# Reading a minibinder interface on a DUF4440 protein

The target is a DUF4440 domain-containing protein from a Gemmatimonadota bacterium.

Target sequence: MVDISREVRMRPCSLRLPWSTAVFLAALLSAAGCRAPTSDASALSAQDVAAIKATLETWKQASLAGDWPAFFGHFTEDAVWIGPNGPPVEGLATIQQGTWFRALEEELVPVQIDGRGDLAFARGTLSLLLDQKGAGKREGTFLTILRKQPGGSWRMAVYSFAF

Starting binder: MRPFGFFRRWARSPSGRAVRRRILRLARRLGVRRLTDEQLARAFFLEYMYGPDPPIEAYLRELR

Every structure and outcome here is a computed prediction, untested by experiment.

## Step 1: R9A/F45G/L46R

In the binder's first helix, Arg9 hydrogen-bonds to target Gln97. In its third, Phe45 rests on target Thr99, Phe101 and Leu130, and Leu46 on Gln132. Were the binder to carry R9A/F45G/L46R, how would it fare?

Far worse, by prediction, with no reliable placement on the target. Glycine removes a hydrophobic surface and may loosen the helix, though any of the substitutions could contribute.

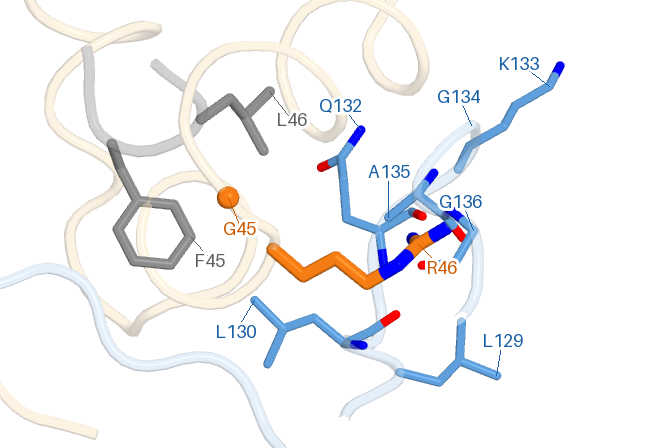
F45G/L46R overlaid on the earlier pose near target Leu130 and Gln132, with old side chains gray, new ones orange and target residues blue. The close-ups each come from a single predicted structure, whose polar contacts are dashed; the text counts only contacts that most of the models share.

## Step 2: F6W/F45T

Binder Phe6, in the first helix, touches target Val89 and Thr94. Would F6W/F45T, which also replaces the ring at 45, disrupt binding?

No, predicted binding looks undisturbed. Trp6 additionally reaches target Gly98, while Thr45 gives up Leu130 but hydrogen-bonds to the Thr99 backbone, perhaps compensating. The parent sequence, the best so far, stays.

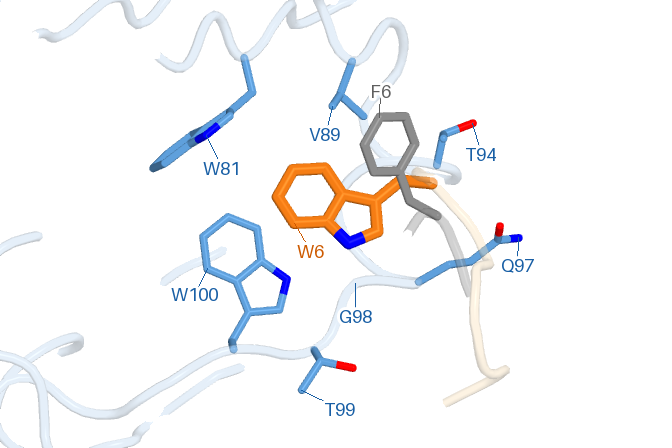
F6W beside target Val89, Thr94 and Gly98.

## Step 3: G5S/F45Y/A58L

Binder Gly5 shares a backbone hydrogen bond with target Gln97, Phe45 covers Phe101, and fourth-helix Ala58 grazes Lys133 and Gly134. Is G5S/F45Y/A58L at least as good as the parent sequence?

Yes, a predicted match, though not adopted. Ser5 keeps the bond, which needs no side chain. Tyr45 meets target Trp100 and Phe101, and Leu58 meets Gly134.

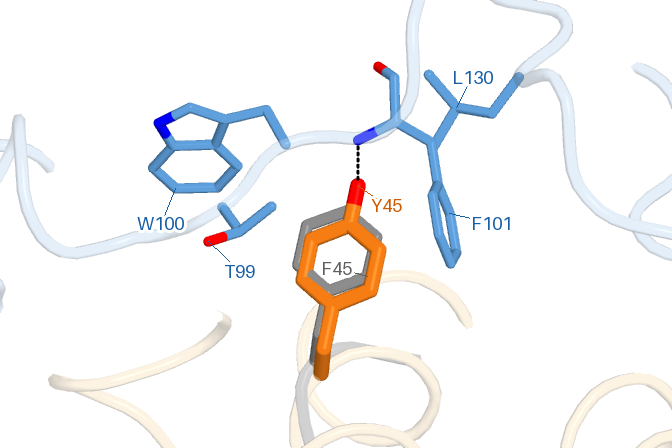
F45Y near target Trp100 and Phe101.

## Step 4: F4Y/F44A/L46I

Binder Phe4, in the opening loop, lies against target Thr99 and Phe101. Leu46 touches Gln132, and Phe44 has no lasting partner. How would F4Y/F44A/L46I compare?

Likely on par, so the parent sequence remains. Tyr4 and Ile46 resemble their predecessors and keep their contacts, while Ala44 has none to preserve.

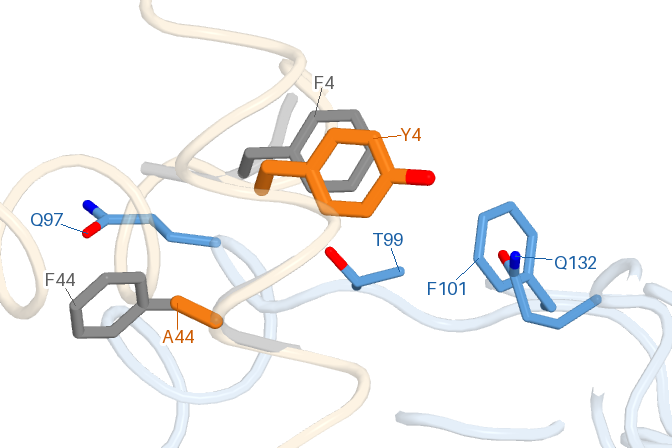
F4Y/F44A with target Thr99 and Phe101.

## Step 5: F7N/E47N/E62Y

Binder Phe7 leans on target Gly98, the Glu47 backbone bonds to Asn85, and Glu62 touches Lys133. Would F7N/E47N/E62Y disrupt binding?

Yes, the prediction worsens. Asn47 keeps its bond, but Asn7 only brushes target Val89 and Tyr62 only brushes Gln132. Losing the ring at 7 or the acid near the lysine could be responsible.

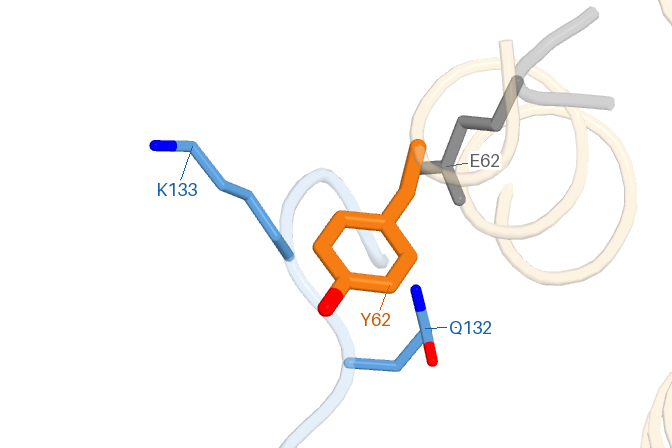
E62Y near target Gln132 and Lys133.

## Step 6: M1I/F6I

Binder Met1 touches target Gln96 and Gln97, and Phe6 touches Val89 and Thr94. Does M1I/F6I keep up with the parent sequence?

Yes, it is predicted to draw level, without replacing it. Ile1 disengages, while Ile6 meets target Val89, Ile95, Gly98 and Trp100. This greasy patch apparently accepts an aliphatic side chain too.

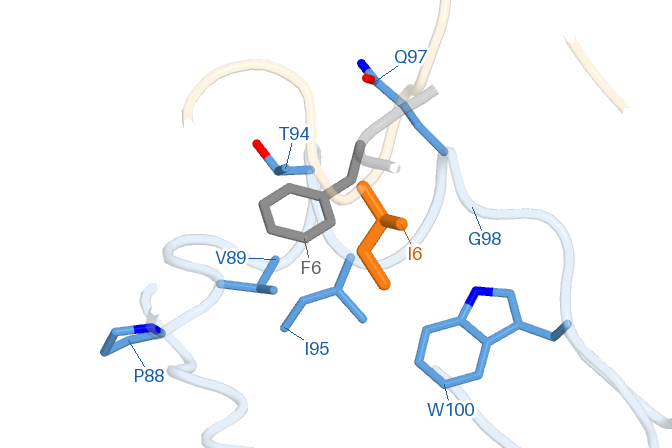
F6I among target Val89, Ile95, Gly98 and Trp100.

## Step 7: F45Q/Y48H/Y50W

Along the binder's third helix, Phe45 covers target Phe101; Tyr48 hydrogen-bonds to the backbones of Trp81, Gly83 and Pro87; and Tyr50 touches Leu130, Ala135 and Arg138. How would F45Q/Y48H/Y50W fare?

Likely about the same, leaving the parent sequence in place. Gln45 bonds to the target's Thr99 backbone, His48 bonds to Trp81 and Asn85, and Trp50 adds Phe163. Histidine plausibly serves because it too is a ring that hydrogen-bonds.

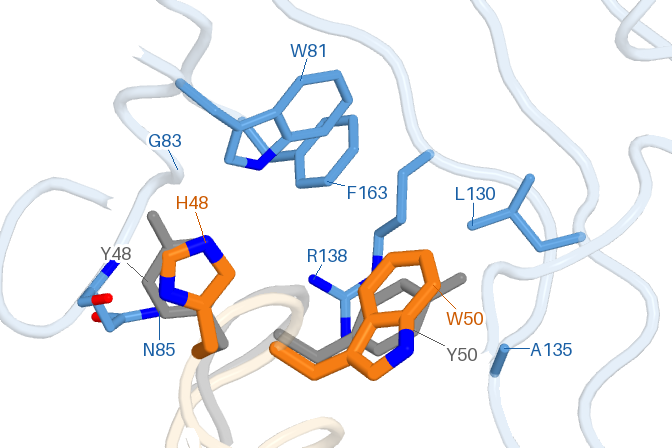
Y48H/Y50W with target Trp81, Asn85, Leu130 and Phe163.

## Step 8: W10I/L46S/Y48A

Binder Trp10 and Tyr48 both cover target Gly86 and Pro87, while Leu46 touches Gln132. Would W10I/L46S/Y48A disrupt binding?

Yes, the predicted loss is large, and no dependable pose emerges. Alanine cannot supply Tyr48's ring or side-chain hydrogen bonds, a likely cause, although two other side chains shrink alongside it.

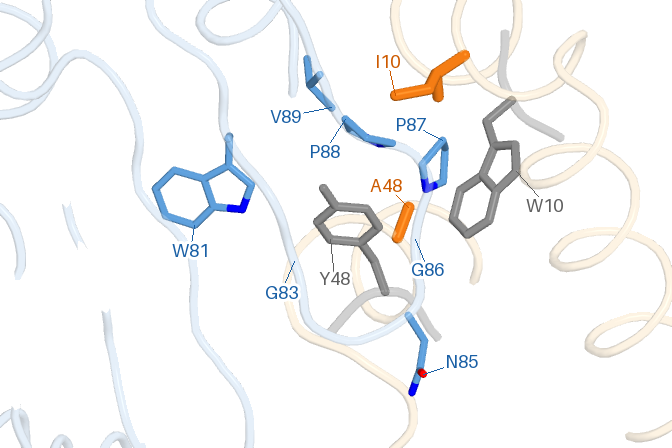
Y48A and W10I near target Trp81, Gly86 and Pro87.

## Step 9: F7L/W10Y/R34T

Binder Phe7 touches target Gly98, Trp10 touches Gly86 and Pro87, and loop residue Arg34 has no steady partner. Does F7L/W10Y/R34T measure up?

No, it is predicted to fall short. Tyr10 keeps both contacts and Thr34 stays unengaged, but Leu7 merely skims target Val89. Taken with Asn7, this suggests that hydrophobicity alone cannot replace the ring.

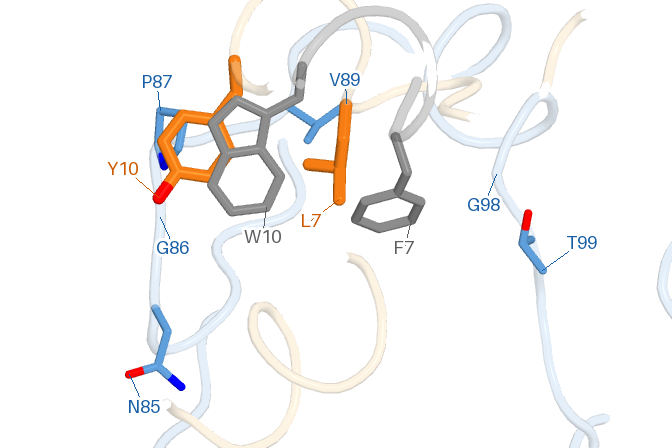
W10Y and F7L near target Pro87, Val89 and Gly98.

## Step 10: E47H/Y50L

Binder Glu47 holds target Asn85 through its own backbone, and Tyr50 lies against Leu130, Ala135 and Arg138. What would E47H/Y50L do?

It is predicted to improve binding, and becomes the parent sequence. His47 adds a hydrogen bond to the target's Asn85 backbone. Leu50 keeps tyrosine's partners, reaches Phe163 and bonds to Arg138 through its backbone. Either gain may outweigh binder Asp53's lost salt bridge to Arg138.

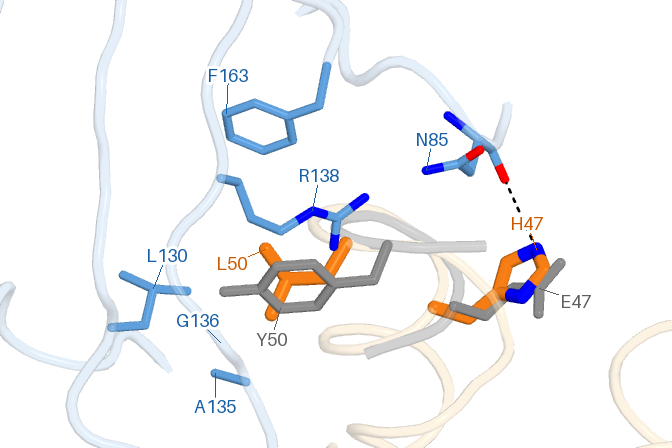
Y50L and E47H with target Asn85, Leu130, Arg138 and Phe163.

## Step 11: P3R/F7W/L46I

In this parent sequence, Pro3 and Phe7 only graze target Gln97 and Gly98, respectively, while Leu46 touches Phe101 and Gln132. Would P3R/F7W/L46I disrupt binding?

No, it enhances predicted binding and is carried forward. Arg3 finds no steady partner and Ile46 keeps only target Gln132, but Trp7 settles against Gln97 and Gly98. The binder's backbone at 5 and 6 also gains bonds to Gln97. The broader ring may seat the first helix better.

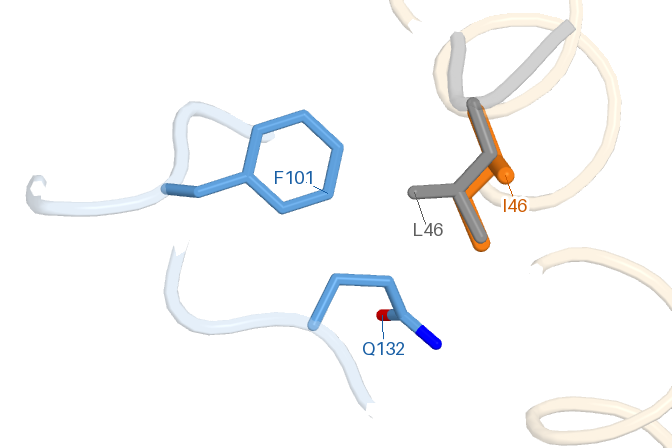
L46I beside target Phe101 and Gln132.

## Step 12: R42E/Y48N

Binder Arg42 hydrogen-bonds to target Gln132 and the Thr99 backbone, while Tyr48 spans the stretch from Trp81 to Val89. Does R42E/Y48N hold its own?

No, the prediction is far worse. Glu42 scarcely reaches target Thr99, and Asn48 retains only a backbone bond with Asn85. Glutamate cannot donate arginine's hydrogen bonds and asparagine lacks tyrosine's reach, so both probably cost something.

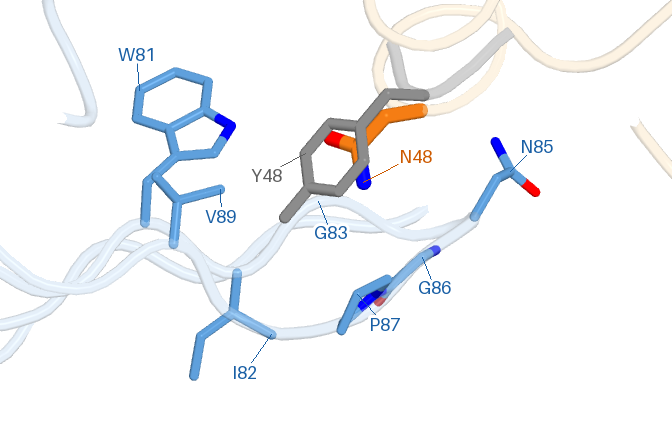
Y48N near target Trp81, Gly83, Asn85 and Pro87.

## Step 13: M1Q/W10Y/P52D

Binder Met1 and loop residue Pro52 have no steady partners here, while Trp10 covers target Asn85, Gly86 and Pro87. How would Q1, Y10 and D52 serve, in the variant M1Q/W10Y/P52D?

Likely better, and this becomes the parent sequence. Gln1 stays free and Tyr10 keeps only target Pro87, but Asp52 forms a salt bridge with Arg138. Restoring an acidic partner for that arginine is a plausible explanation, though not an isolated one.

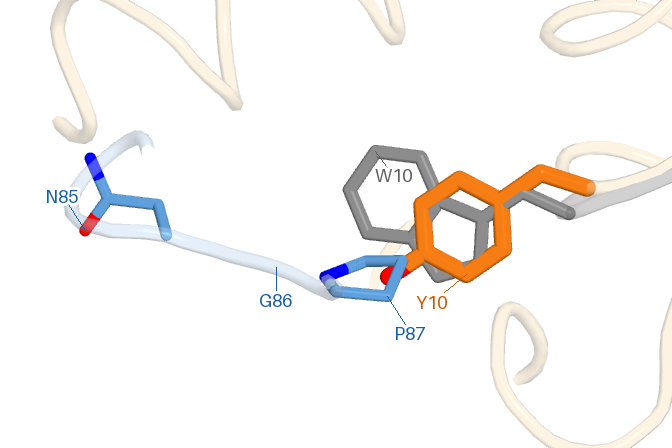
W10Y beside target Asn85, Gly86 and Pro87.

## Step 14: W7F/I46L

Binder Trp7 now touches target Val89, and Ile46 touches Phe101 and Gln132. Would W7F/I46L, restoring both starting residues, disrupt binding?

Yes, predicted binding weakens. Leu46 keeps the same partners, but Phe7 shifts to target Gly98 and binder Phe6 loses its backbone bond to Gln97. Since leucine and isoleucine looked interchangeable in step 4, position 7 is the likelier cause.

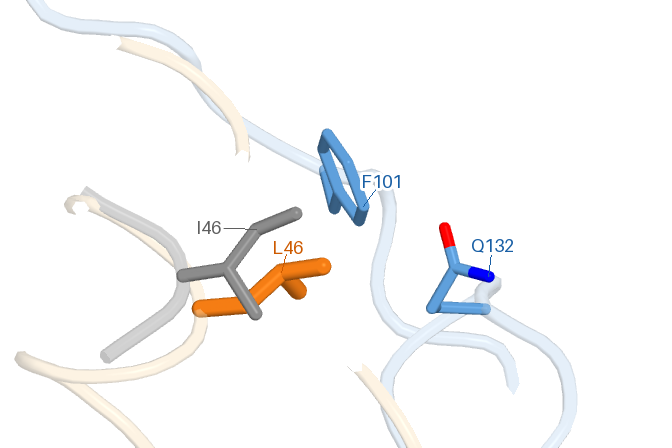
I46L with target Phe101 and Gln132.

## Step 15: Q1Y/L50Y/P55N

Binder Gln1 is free, and Leu50 contacts target Leu130, Gln132, Ala135 and Arg138. Fourth-helix Pro55 rests on Gly134 and Ala135, its backbone bonded to Gln132. Can Q1Y/L50Y/P55N equal the parent sequence?

No, it is predicted to fall far short. Tyr1 stays free, Tyr50 gains target Phe163 but loses Gln132, Ala135 and the backbone bond to Arg138, and Asn55 makes only glancing contacts. Leucine's fit and proline's rigidity may both help hold this target loop.

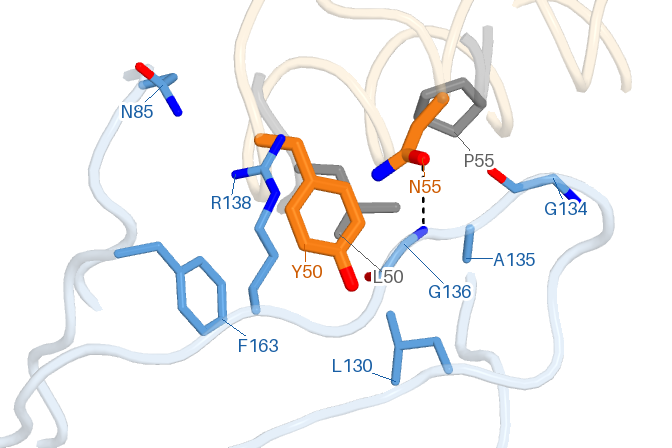
L50Y/P55N near target Leu130, Gly134, Ala135 and Arg138.

## Step 16: Q1E/F45K/E62D

Binder Gln1 is unengaged, Phe45 covers target Gly98 through Phe101, and Glu62 grazes Lys133. How would Q1E/F45K/E62D fare?

Likely on par, so the parent sequence stays. Glu1 brushes target Gln97, and Asp62 forms a salt bridge with Lys133. Lys45 loses Phe101 but bonds to the Gln97 and Thr99 backbones, apparently another workable exchange of packing for hydrogen bonds.

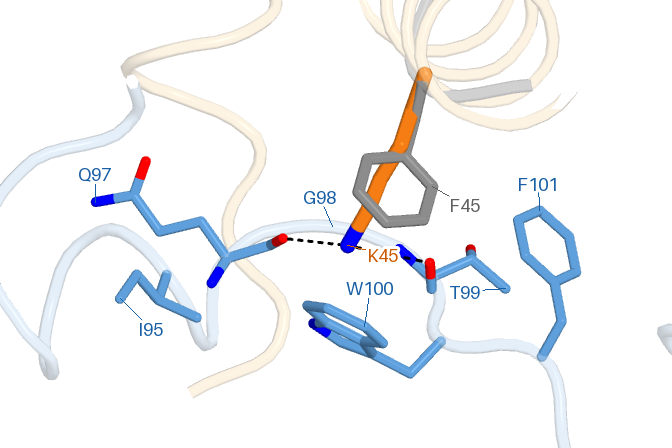
F45K near target Gln97, Thr99 and Trp100.

## What this target wants

The best design combines steps 10, 11 and 13, and is predicted to bind far better than the starting binder.

Final binder: QRRFGFWRRYARSPSGRAVRRRILRLARRLGVRRLTDEQLARAFFIHYMLGDDPPIEAYLRELR

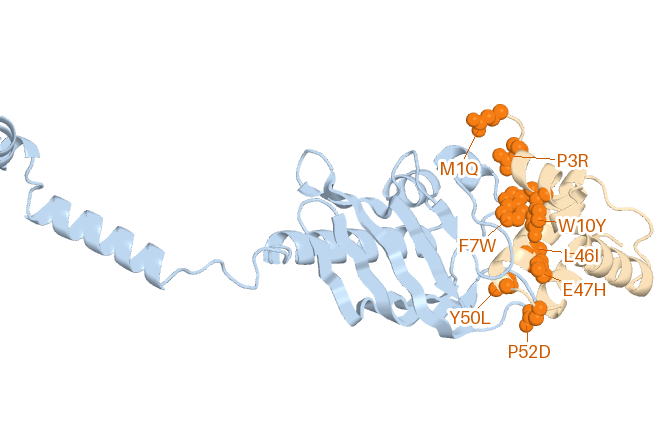
The final complex, with the target pale blue, the binder pale orange and side chains changed from the start as orange spheres.

Substitutions always came in groups, so individual preferences are inferences. The predictions favor a hydrogen-bonding ring at binder position 48, tyrosine or histidine, beside target Trp81 and Asn85, with His47 next to it. They favor Met49 against the target's aromatic residues, Leu50 against Leu130, Asp52 opposite Arg138, Pro55 against Gly134 and Ala135, and Arg42 near Thr99.

In the binder's first helix, they favor a hydrophobic residue at 6 and tryptophan at 7, near target Val89, and an aromatic ring at 10 over Pro87. Position 45 accepts a ring or a hydrogen-bond donor, and 46 suits a branched hydrophobic side chain.

The predictions argue against the combinations that strip the ring from 7 or 48, put glycine at 45, reverse the charge at 42, or replace Leu50 and Pro55 together.